The starting design is an antibody Fv that sits against the β-strands of small nuclear ribonucleoprotein Sm D3 from Stramenopiles.

Target: TVGVPISLLHEGEGRTVTVELKNGEVYRGHLAESEDSMNCQLSDVVLTQRDGQKAKLELVYVRGSQIKLVILPDILKNSPLLGKV

Starting design: VH: QVQLQQSGPRLVRPSQTLSLTCAISGDSVTADYVRWSWIRQSPSRGLEWLGRTEYDEEWFNDYAVSVKSRITVNPDTSRNQFTLQLNSVTPEDTALYYCARSTYYEEGQRRHYFDYWGQGTLVTVSS VL: QSALTQPASVSGSPGQSITISCTGTSSNIGLSNLVNWYQQHPDKAPKVLLYEVSKRPSGVSSRFSGSKSGNTASLTISGLQAEDQADYHCSSPSRRPNRVFGGGTKLTVL

The predicted pose of the binder on its target:
């Protein structure tokens, strides 16, 4: 698996995650739902734009194809799922 | 006990600015995970969210597209209140105006609803 | 025009069950489970009945239940009582950072 296996992404549900998009935008918020395609629904999001400007968004749907990087809480770094990659 | 007390004029002339104040007791306008909103109600449009302010290390505002060019919601930390300013009003802005609190994270659980409302202010826009 | 469509009125007799629908699009009701229902008696501010489709805040009777399928959310009131006579409003976030409401449903208890 590449850096974030689908099962590990699902373990991030209910937690605050950071999602960087290929266009340079960064979304930090509560991972409410994630799909096997890497599509994610985030709530209570702080969006940081490429120029550093911030906005608060109540609910955001991010398509997996637009995601460059997902940063999960440190507690998930010791997940057994990572050890089996 | 959180209470929201509204004040402001009940009659405003067209083209003028509608200004309302919502005083907060039992909570702080800078409370964590809390949003402070203005919502209006009319027979023709029902309930209509207008905008909000919230504090998260800095102030964030968000406004409904329908009023975005005319609205400002301002917090006042020294008086523990927030205000609505709606510029260039027309008779279509006649409505019952409410301020309301919502939370998105409370007691370890996410709650996304308006839990406390002001008493309502009926504002008539008429010449 | 309201972003979410509700029937203008619904009626029922005491003891019956009634259901109020709230229909939107994939950009609001279909977007999430953050759908709420509010009860509003005459001359009073709205009061939350349900949040996250079907969850009840403390103090709300189990006679109130909710569900959602696709772009339609539903509020069901069982064992209808006279005090249930009120307006009912649904609410949802939408894809833009807005909260939208239905047009409201007046429930009459016969």
């Amino acid at each position: 698996t590449v850096g974030v296996p689908i099962s590990l992404l699902h373990e991030g549900e209910g937690r605050t995650v950071t999602v960087e998009l290929k266009n340079g935008e960064v979304y930090r918020g509560h991972l409410a739902e994630s799909e096997d395609s890497m599509n994610c629904q985030l709530s209570d999001v702080v969006l940081t734009q490429r120029d550093g400007q911030k906005a608060k968004l109540e609910l955001v749907y991010v398509r997996g194809s637009q995601i460059k990087l997902v940063i999960l809480p440190d507690i998930l770094k010791n997940s057994p799922l990572l050890g089996k990659v | 006990q959180v209470q929201l007390q509204q004040s402001g004029p009940r009659l405003v002339r067209p083209s003028q600015t509608l200004s309302l104040t919502c005083a907060i007791s039992g909570d702080s306008v800078t409370a964590d995970y809390v949003r402070w909103s203005w919502i209006r109600q009319s027979p023709s449009r029902g309930l209509e969210w207008l905008g909000r302010t919230e504090y998260d290390e800095e102030w964030f505002n968000d406004y409904a597209v329908s009023v975005k060019s005319r609205i400002t919601v301002n917090p006042d930390t020294s008086r523990n209140q927030f205000t609505l300013q709606l510029n260039s009003v027309t008779p279509e802005d006649t409505a019952l105006y409410y301020c309301a609190r919502s939370t998105y994270y409370e007691e370890g659980q996410r709650r996304h609803y308006f839990d406390y409302w002001g008493q309502g202010t009926l504002v008539t826009v008429s010449s | 025009q309201s972003a979410l469509t509700q029937p203008a009125s619904v009626s029922g007799s005491p003891g019956q069950s009634i259901t109020i629908s709230c229909t939107g699009t994939s950009s609001n009701i279909g977007l999430s489970n953050l759908v709420n229902w509010y009860q509003q008696h005459p001359d009073k501010a709205p009061k939350v009945l349900l949040y996250e489709v079907s969850k009840r805040p403390s103090g709300v009777s189990s006679r109130f239940s909710g569900s959602k399928s696709g772009n339609t959310a539903s509020l069901t009131i069982s064992g209808l009582q006279a005090e249930d006579q009120a307006d009912y409003h649904c609410s949802s976030p939408s894809r833009r950072p807005n909260r939208v409401f239905g047009g409201g449903t007046k429930l009459t208890v016969l």

Numbering runs sequentially along each chain, without an antibody scheme. Binder residues carry VH or VL, and unprefixed residues belong to the target.

The interface centres on three charged target residues: D44 pairs with VH R35, K56 with VH E54 and VH D56, and E58 with VH R52 and VL R99. VH F60 lies along K54 to K56, while the VL loops gather around L59. All structures and outcomes here are computational predictions assessed at the interface, not measurements. Each step mutates the parent, the best design so far, which changes only where stated.

## Step 1: VH R110→Y

In CDR-H3, VH R110 hydrogen-bonds to H30 and S43 and rests against H30. Given tyrosine here, predicted binding stays about level. The ring lies against G14 and H30 and hydrogen-bonds to T16, apparently trading one set of contacts for a comparable one.

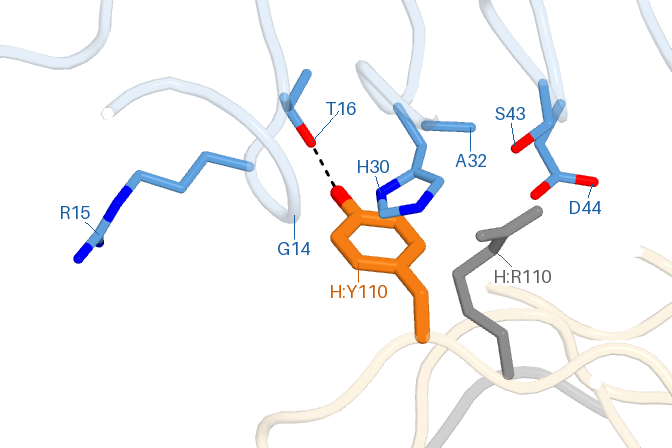
VH R110→Y, with the old side chain gray, the new one orange, and target residues including G14, T16, H30 and S43 blue. These views use one predicted model apiece and draw its polar contacts as dashes; the discussion ignores those that don't recur across predictions.

## Step 2: VL L34→Y

VL L34, in CDR-L1, only grazes L59. As a result of the mutation, predicted affinity increases, and this variant becomes the parent. The tyrosine packs against S43 and L59 and hydrogen-bonds to S43, although VL S32 loses its contact with L59. Its longer reach and hydroxyl probably suit a patch that is partly polar and partly nonpolar.

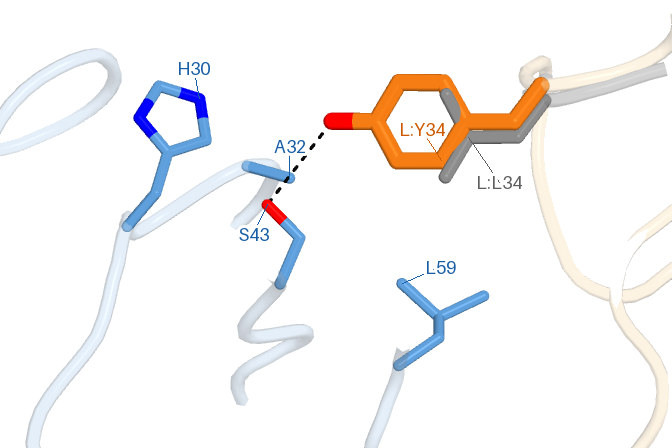
VL L34→Y beside H30, A32, S43 and L59.

## Step 3: VL N33→Y and VL Y34→L

VL N33 brushes E33, and its neighbour VL Y34 engages S43 and L59. The pair is predicted to render the binder less potent at binding than the parent. The complex cannot be modelled reliably. Undoing the previous gain is a likely cause, leaving the effect of VL N33→Y unknown.

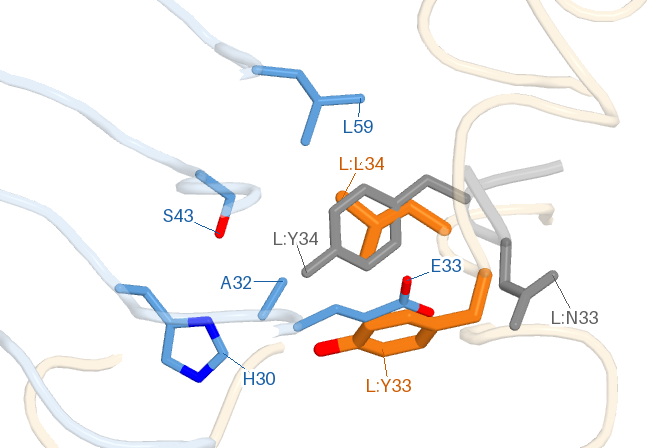
VL N33→Y and VL Y34→L near E33, S43 and L59.

## Step 4: VH E54→L

VH E54, in CDR-H2, lies against K56 and forms a salt bridge with it. Following the change to leucine, predicted binding is greatly reduced, and no dependable pose emerges. Leucine can pack but cannot pair with lysine's charge, which suggests that the carboxylate matters.

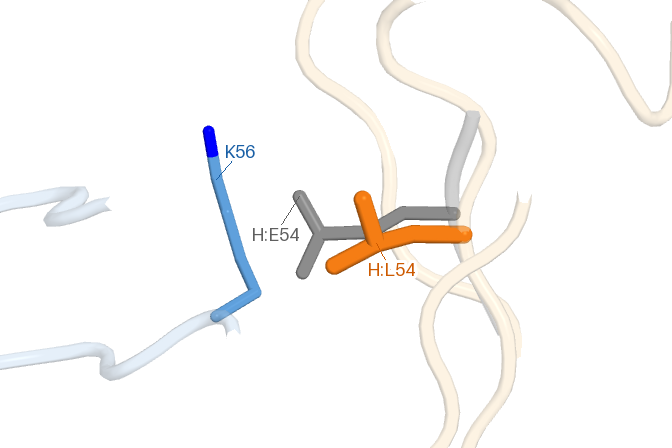
VH E54→L beside K56.

## Step 5: VL R99→L

From CDR-L3, VL R99 forms a salt bridge with E58. Introduced here, leucine gives a computed affinity that is severely compromised. The binder's placement becomes uncertain, plausibly because an acidic group within the interface loses a counter-charge.

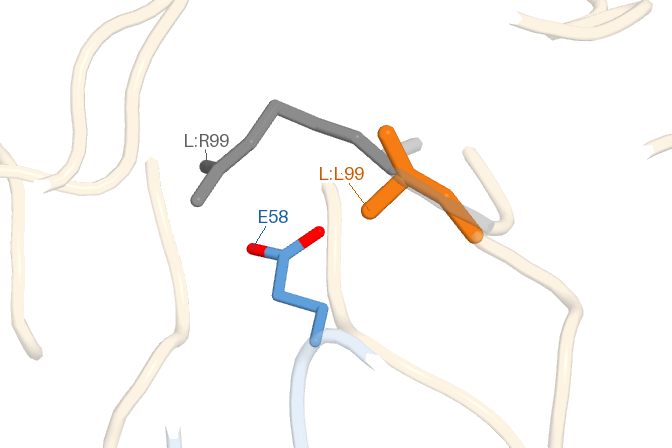
VL R99→L beside E58.

## Step 6: VL Y34→I and VL R99→S

These mutations replace the tyrosine on S43 and L59 and the arginine paired with E58. Given both, predicted binding drops sharply, with no convincing pose. Polar serine seems no better a substitute for the charge than leucine, though losing the tyrosine may add to the cost.

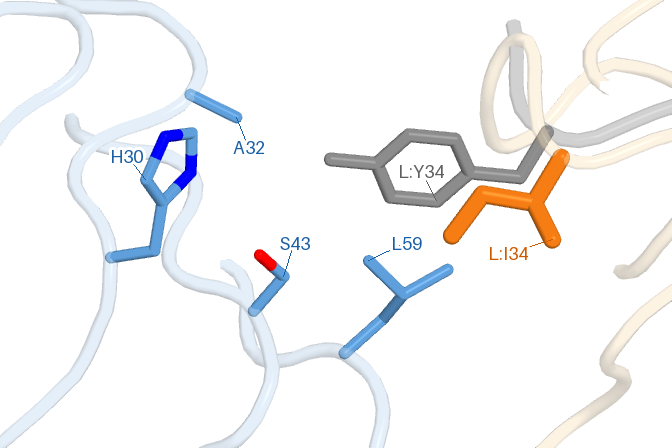
VL Y34→I near H30, A32, S43 and L59.

## Step 7: VH E58→Q and VL R96→Y

VH E58 in CDR-H2 skims K54, and VL R96 in CDR-L3 skims L57. With both replaced, modelled affinity roughly holds. The glutamine remains at the fringe of K54 and the tyrosine finds no lasting partner, so both positions appear peripheral in this parent.

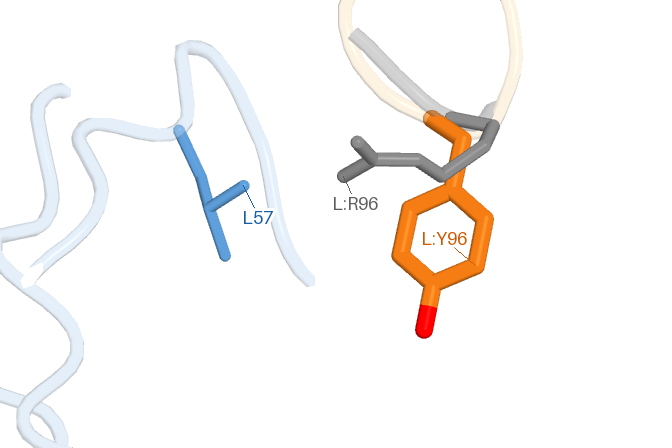
VL R96→Y near L57.

## Step 8: VH T103→I and VL R95→L

Neither VH T103 in CDR-H3 nor VL R95 in CDR-L3 keeps a steady contact with the target. The mutations are predicted to make the binder more potent at binding, and both pass into the parent.

VL L95 now rests on V60, while VH I103 stays out of contact. Nearby, VL L31 gains packing against Y61, VL S32 against L59 and VL P93 against E58, while VL Y34 leaves L59. Leucine plausibly suits this nonpolar stretch better than arginine, but the two mutations are not tested apart.

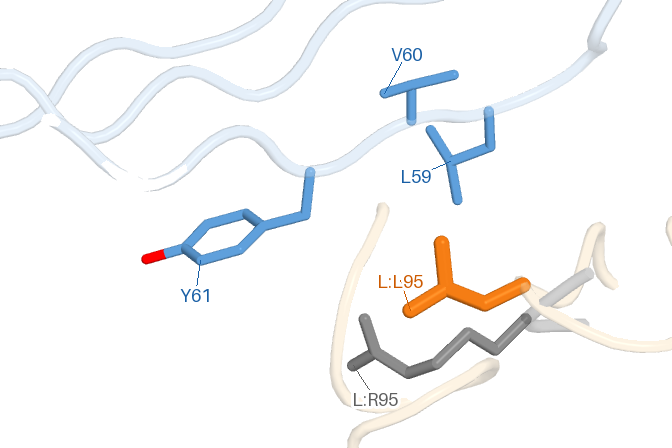
VL R95→L beside L59, V60 and Y61.

## Step 9: VL N28→D and VL P97→L

VL N28 in CDR-L1 and VL P97 in CDR-L3 have no regular target partner. Following the mutations, predicted binding is essentially unaltered. Neither new residue engages the target, and L59 exchanges its contacts with VL L31 and VL S32 for one with VL Y34.

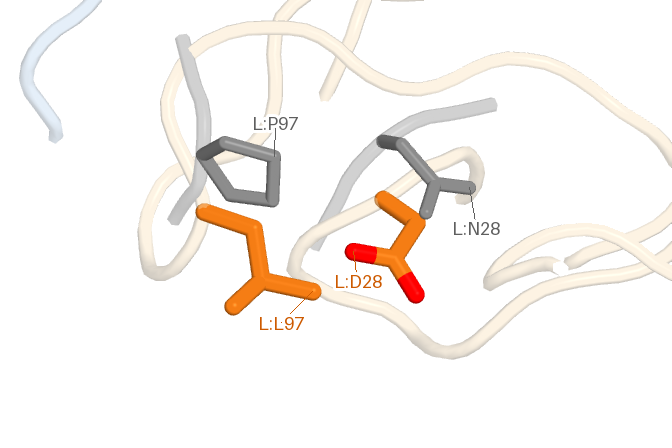
VL N28→D and VL P97→L, with no target residue close enough to draw.

## Step 10: VH E54→Y and VH Y104→H

Both original residues hold K56, VH E54 by a salt bridge and VH Y104, in CDR-H3, by a hydrogen bond. VH Y104 also leans on D44. Introduced together, the mutations severely compromise predicted affinity.

The binder adopts a different pose, with VH Y54 against E35 and S37, hydrogen-bonded to the latter, and VH H104 against Y61. Removing two partners of K56 probably destabilizes the original arrangement, and the new contacts do not compensate.

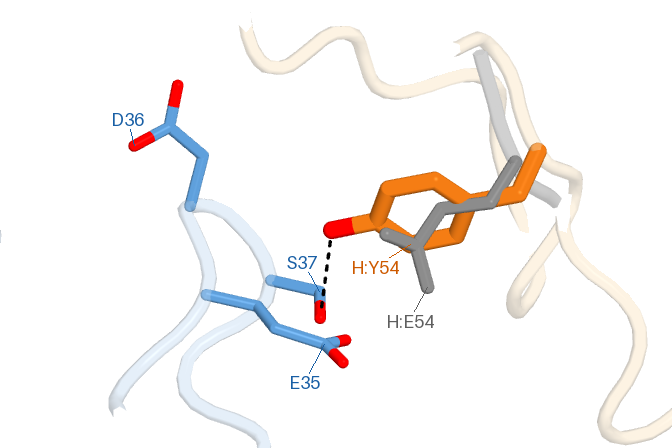
VH E54→Y near E35, D36 and S37, with the old binder laid onto the new pose.

## Step 11: VH E58→Q and VL Y34→L

In this parent, VH E58 forms a salt bridge with K54, and VL Y34 packs and hydrogen-bonds at S43. Given both mutations, predicted binding drops. Each replacement only grazes the former partner, and the contacts of VL L31 with Y61 and VL L95 with V60 disappear. Steps 2 and 7 point toward the tyrosine as the larger loss, although the salt bridge may now contribute too.

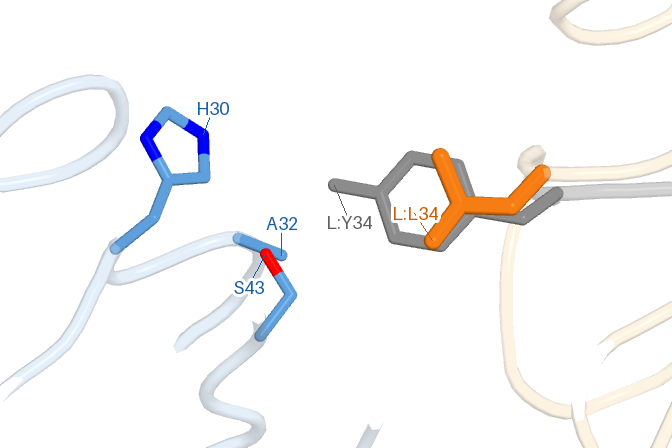
VL Y34→L near H30, A32 and S43.

## Step 12: VH E107→G and VL L95→R

VH E107 in CDR-H3 has no stable target contact, whereas VL L95 sits on V60. As a result of the pair, computed affinity decreases. The restored arginine finds no partner, VL L31 leaves Y61, and VL Y34 replaces VL S32 on L59. This largely reverses the contact changes of step 8 and supports a role for the leucine, though a cost from glycine cannot be excluded.

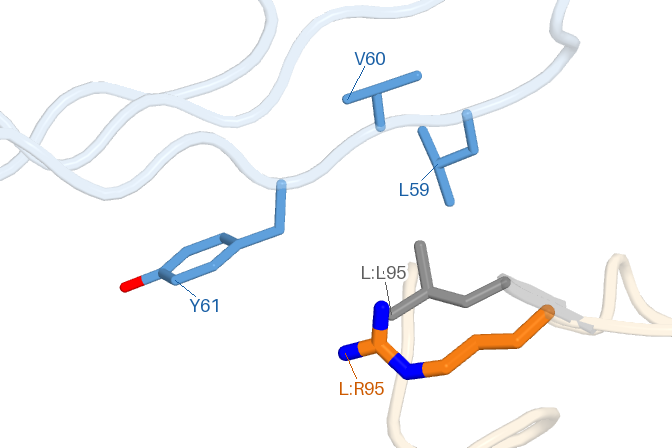
VL L95→R beside L59, V60 and Y61.

## Step 13: VH E107→D

This mutation shortens the uncontacted VH E107 while keeping its charge. It is expected to leave the binder about as potent at binding as the parent. Aspartate likewise makes no lasting contact, consistent with a position outside the interface.

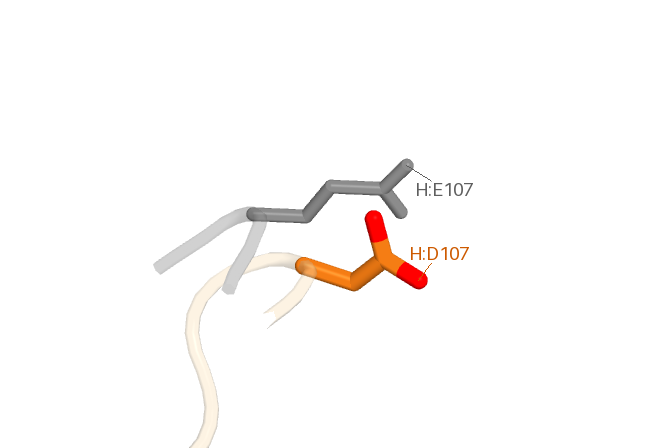
VH E107→D, with no target residue within drawing range.

## Step 14: VL P97→L and VL N98→G

In CDR-L3, VL P97 stands clear of the target and VL N98 just reaches E58. Following the two mutations, predicted binding is enhanced, and the variant becomes the parent. Neither new residue holds the target, so contacts do not explain the gain. VL P97→L brings no evident benefit in step 9, which hints that glycine, alone or with the leucine, eases the loop's conformation.

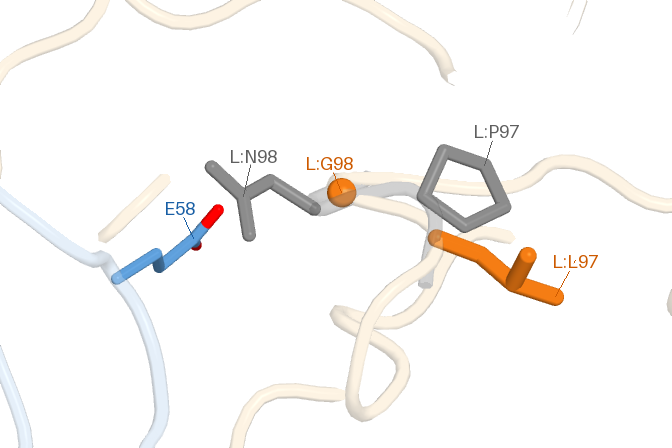
VL P97→L and VL N98→G near E58.

## Step 15: VH Y104→D and VH R110→N

VH Y104 touches D44 and K56, while VH R110 now holds H30 and forms a salt bridge with D44. Introduced into CDR-H3, the pair gives a predicted affinity that is badly compromised, and no trustworthy pose results. Removing a ring and a positive charge near D44 while adding an acid probably costs packing and creates repulsion.

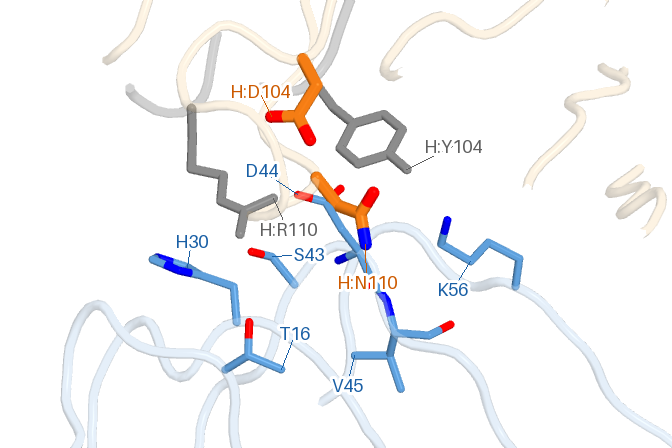
VH Y104→D and VH R110→N near H30, D44 and K56, with the variant laid onto the earlier pose.

## Step 16: VH F60→Q

VH F60, in CDR-H2, covers V46, K54, A55 and K56. Given glutamine instead, predicted binding drops steeply, and the binder's position is unresolved. A flexible amide is probably a poor substitute for a flat ring over small nonpolar residues and the hydrocarbon stems of lysines.

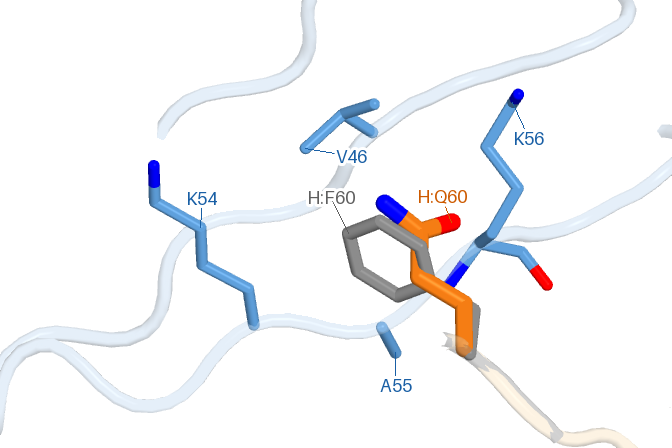
VH F60→Q near V46, K54, A55 and K56, with the variant laid onto the earlier pose.

## Step 17: VH R35→G

VH R35, in CDR-H1, pairs with D44 but also lies near the like-charged K56. As a result of the change to glycine, modelled affinity decreases greatly, with no reliable pose. Losing the salt bridge, and perhaps some backbone rigidity, appears to outweigh any relief from repulsion.

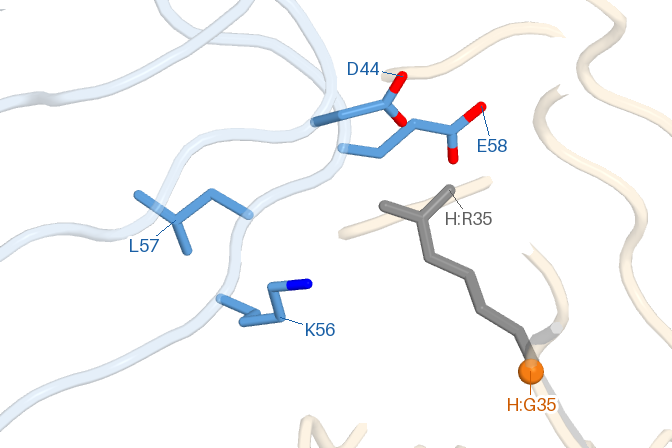
VH R35→G near D44, K56, L57 and E58.

## Step 18: VH H112→S and VL L31→A

VH H112 in CDR-H3 packs and hydrogen-bonds at D44. VL L31 in CDR-L1 lies on L59 and Y61 and makes a backbone hydrogen bond to Q41. The mutations are predicted to leave the binder about equally potent at binding.

The serine hydrogen-bonds to E58, and the alanine keeps the backbone bond to Q41. VH R35 gains packing against E58, and VL R96 packs and hydrogen-bonds at Y27. These additions may offset the lost contacts.

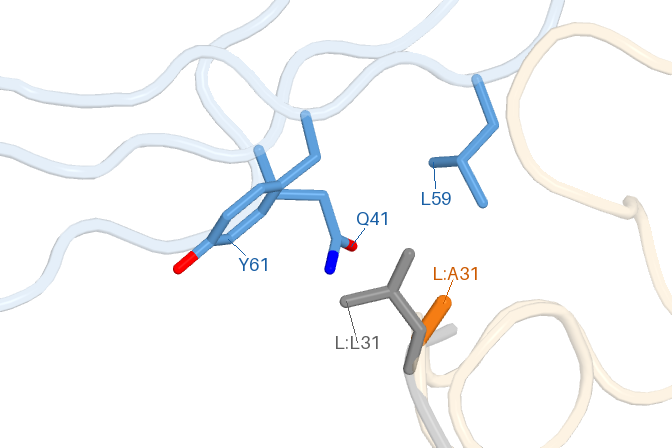
VL L31→A beside Q41, L59 and Y61.

## The resulting design

The best design is the parent established in step 14, carrying VH T103→I, VL L34→Y, VL R95→L, VL P97→L and VL N98→G. It is predicted to bind far better than the start, with moderate confidence in the modelled interface.

Final design: VH: QVQLQQSGPRLVRPSQTLSLTCAISGDSVTADYVRWSWIRQSPSRGLEWLGRTEYDEEWFNDYAVSVKSRITVNPDTSRNQFTLQLNSVTPEDTALYYCARSIYYEEGQRRHYFDYWGQGTLVTVSS VL: QSALTQPASVSGSPGQSITISCTGTSSNIGLSNYVNWYQQHPDKAPKVLLYEVSKRPSGVSSRFSGSKSGNTASLTISGLQAEDQADYHCSSPSLRLGRVFGGGTKLTVL

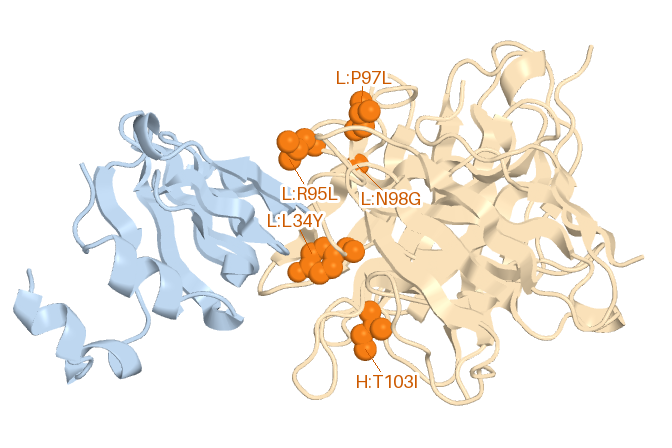
The whole final complex, with the target pale blue, the binder pale orange, and side chains that differ from the start as orange spheres.

## What the target wants

The predictions favor matched charges at the centre: arginine at VH 35 for D44, an acid at VH 54 for K56, and arginine at VL 99 for E58. They also favor an aromatic ring at VH 60 over V46 and K54 to K56. Tyrosine at VH 104 probably belongs to this core, although it is only ever changed alongside another residue.

Around the core, they favor tyrosine at VL 34 to reach S43 and, less certainly, leucine at VL 95, which lies on L59, V60 and Y61 in the final model. Leucine and glycine at VL 97 and VL 98 help together without steady contact. VH 110 tolerates tyrosine, and VH 112 and VL 31 jointly tolerate smaller residues.

The predictions argue against removing the central counter-charges, replacing the core rings with polar side chains, or returning VL 34 to an aliphatic residue.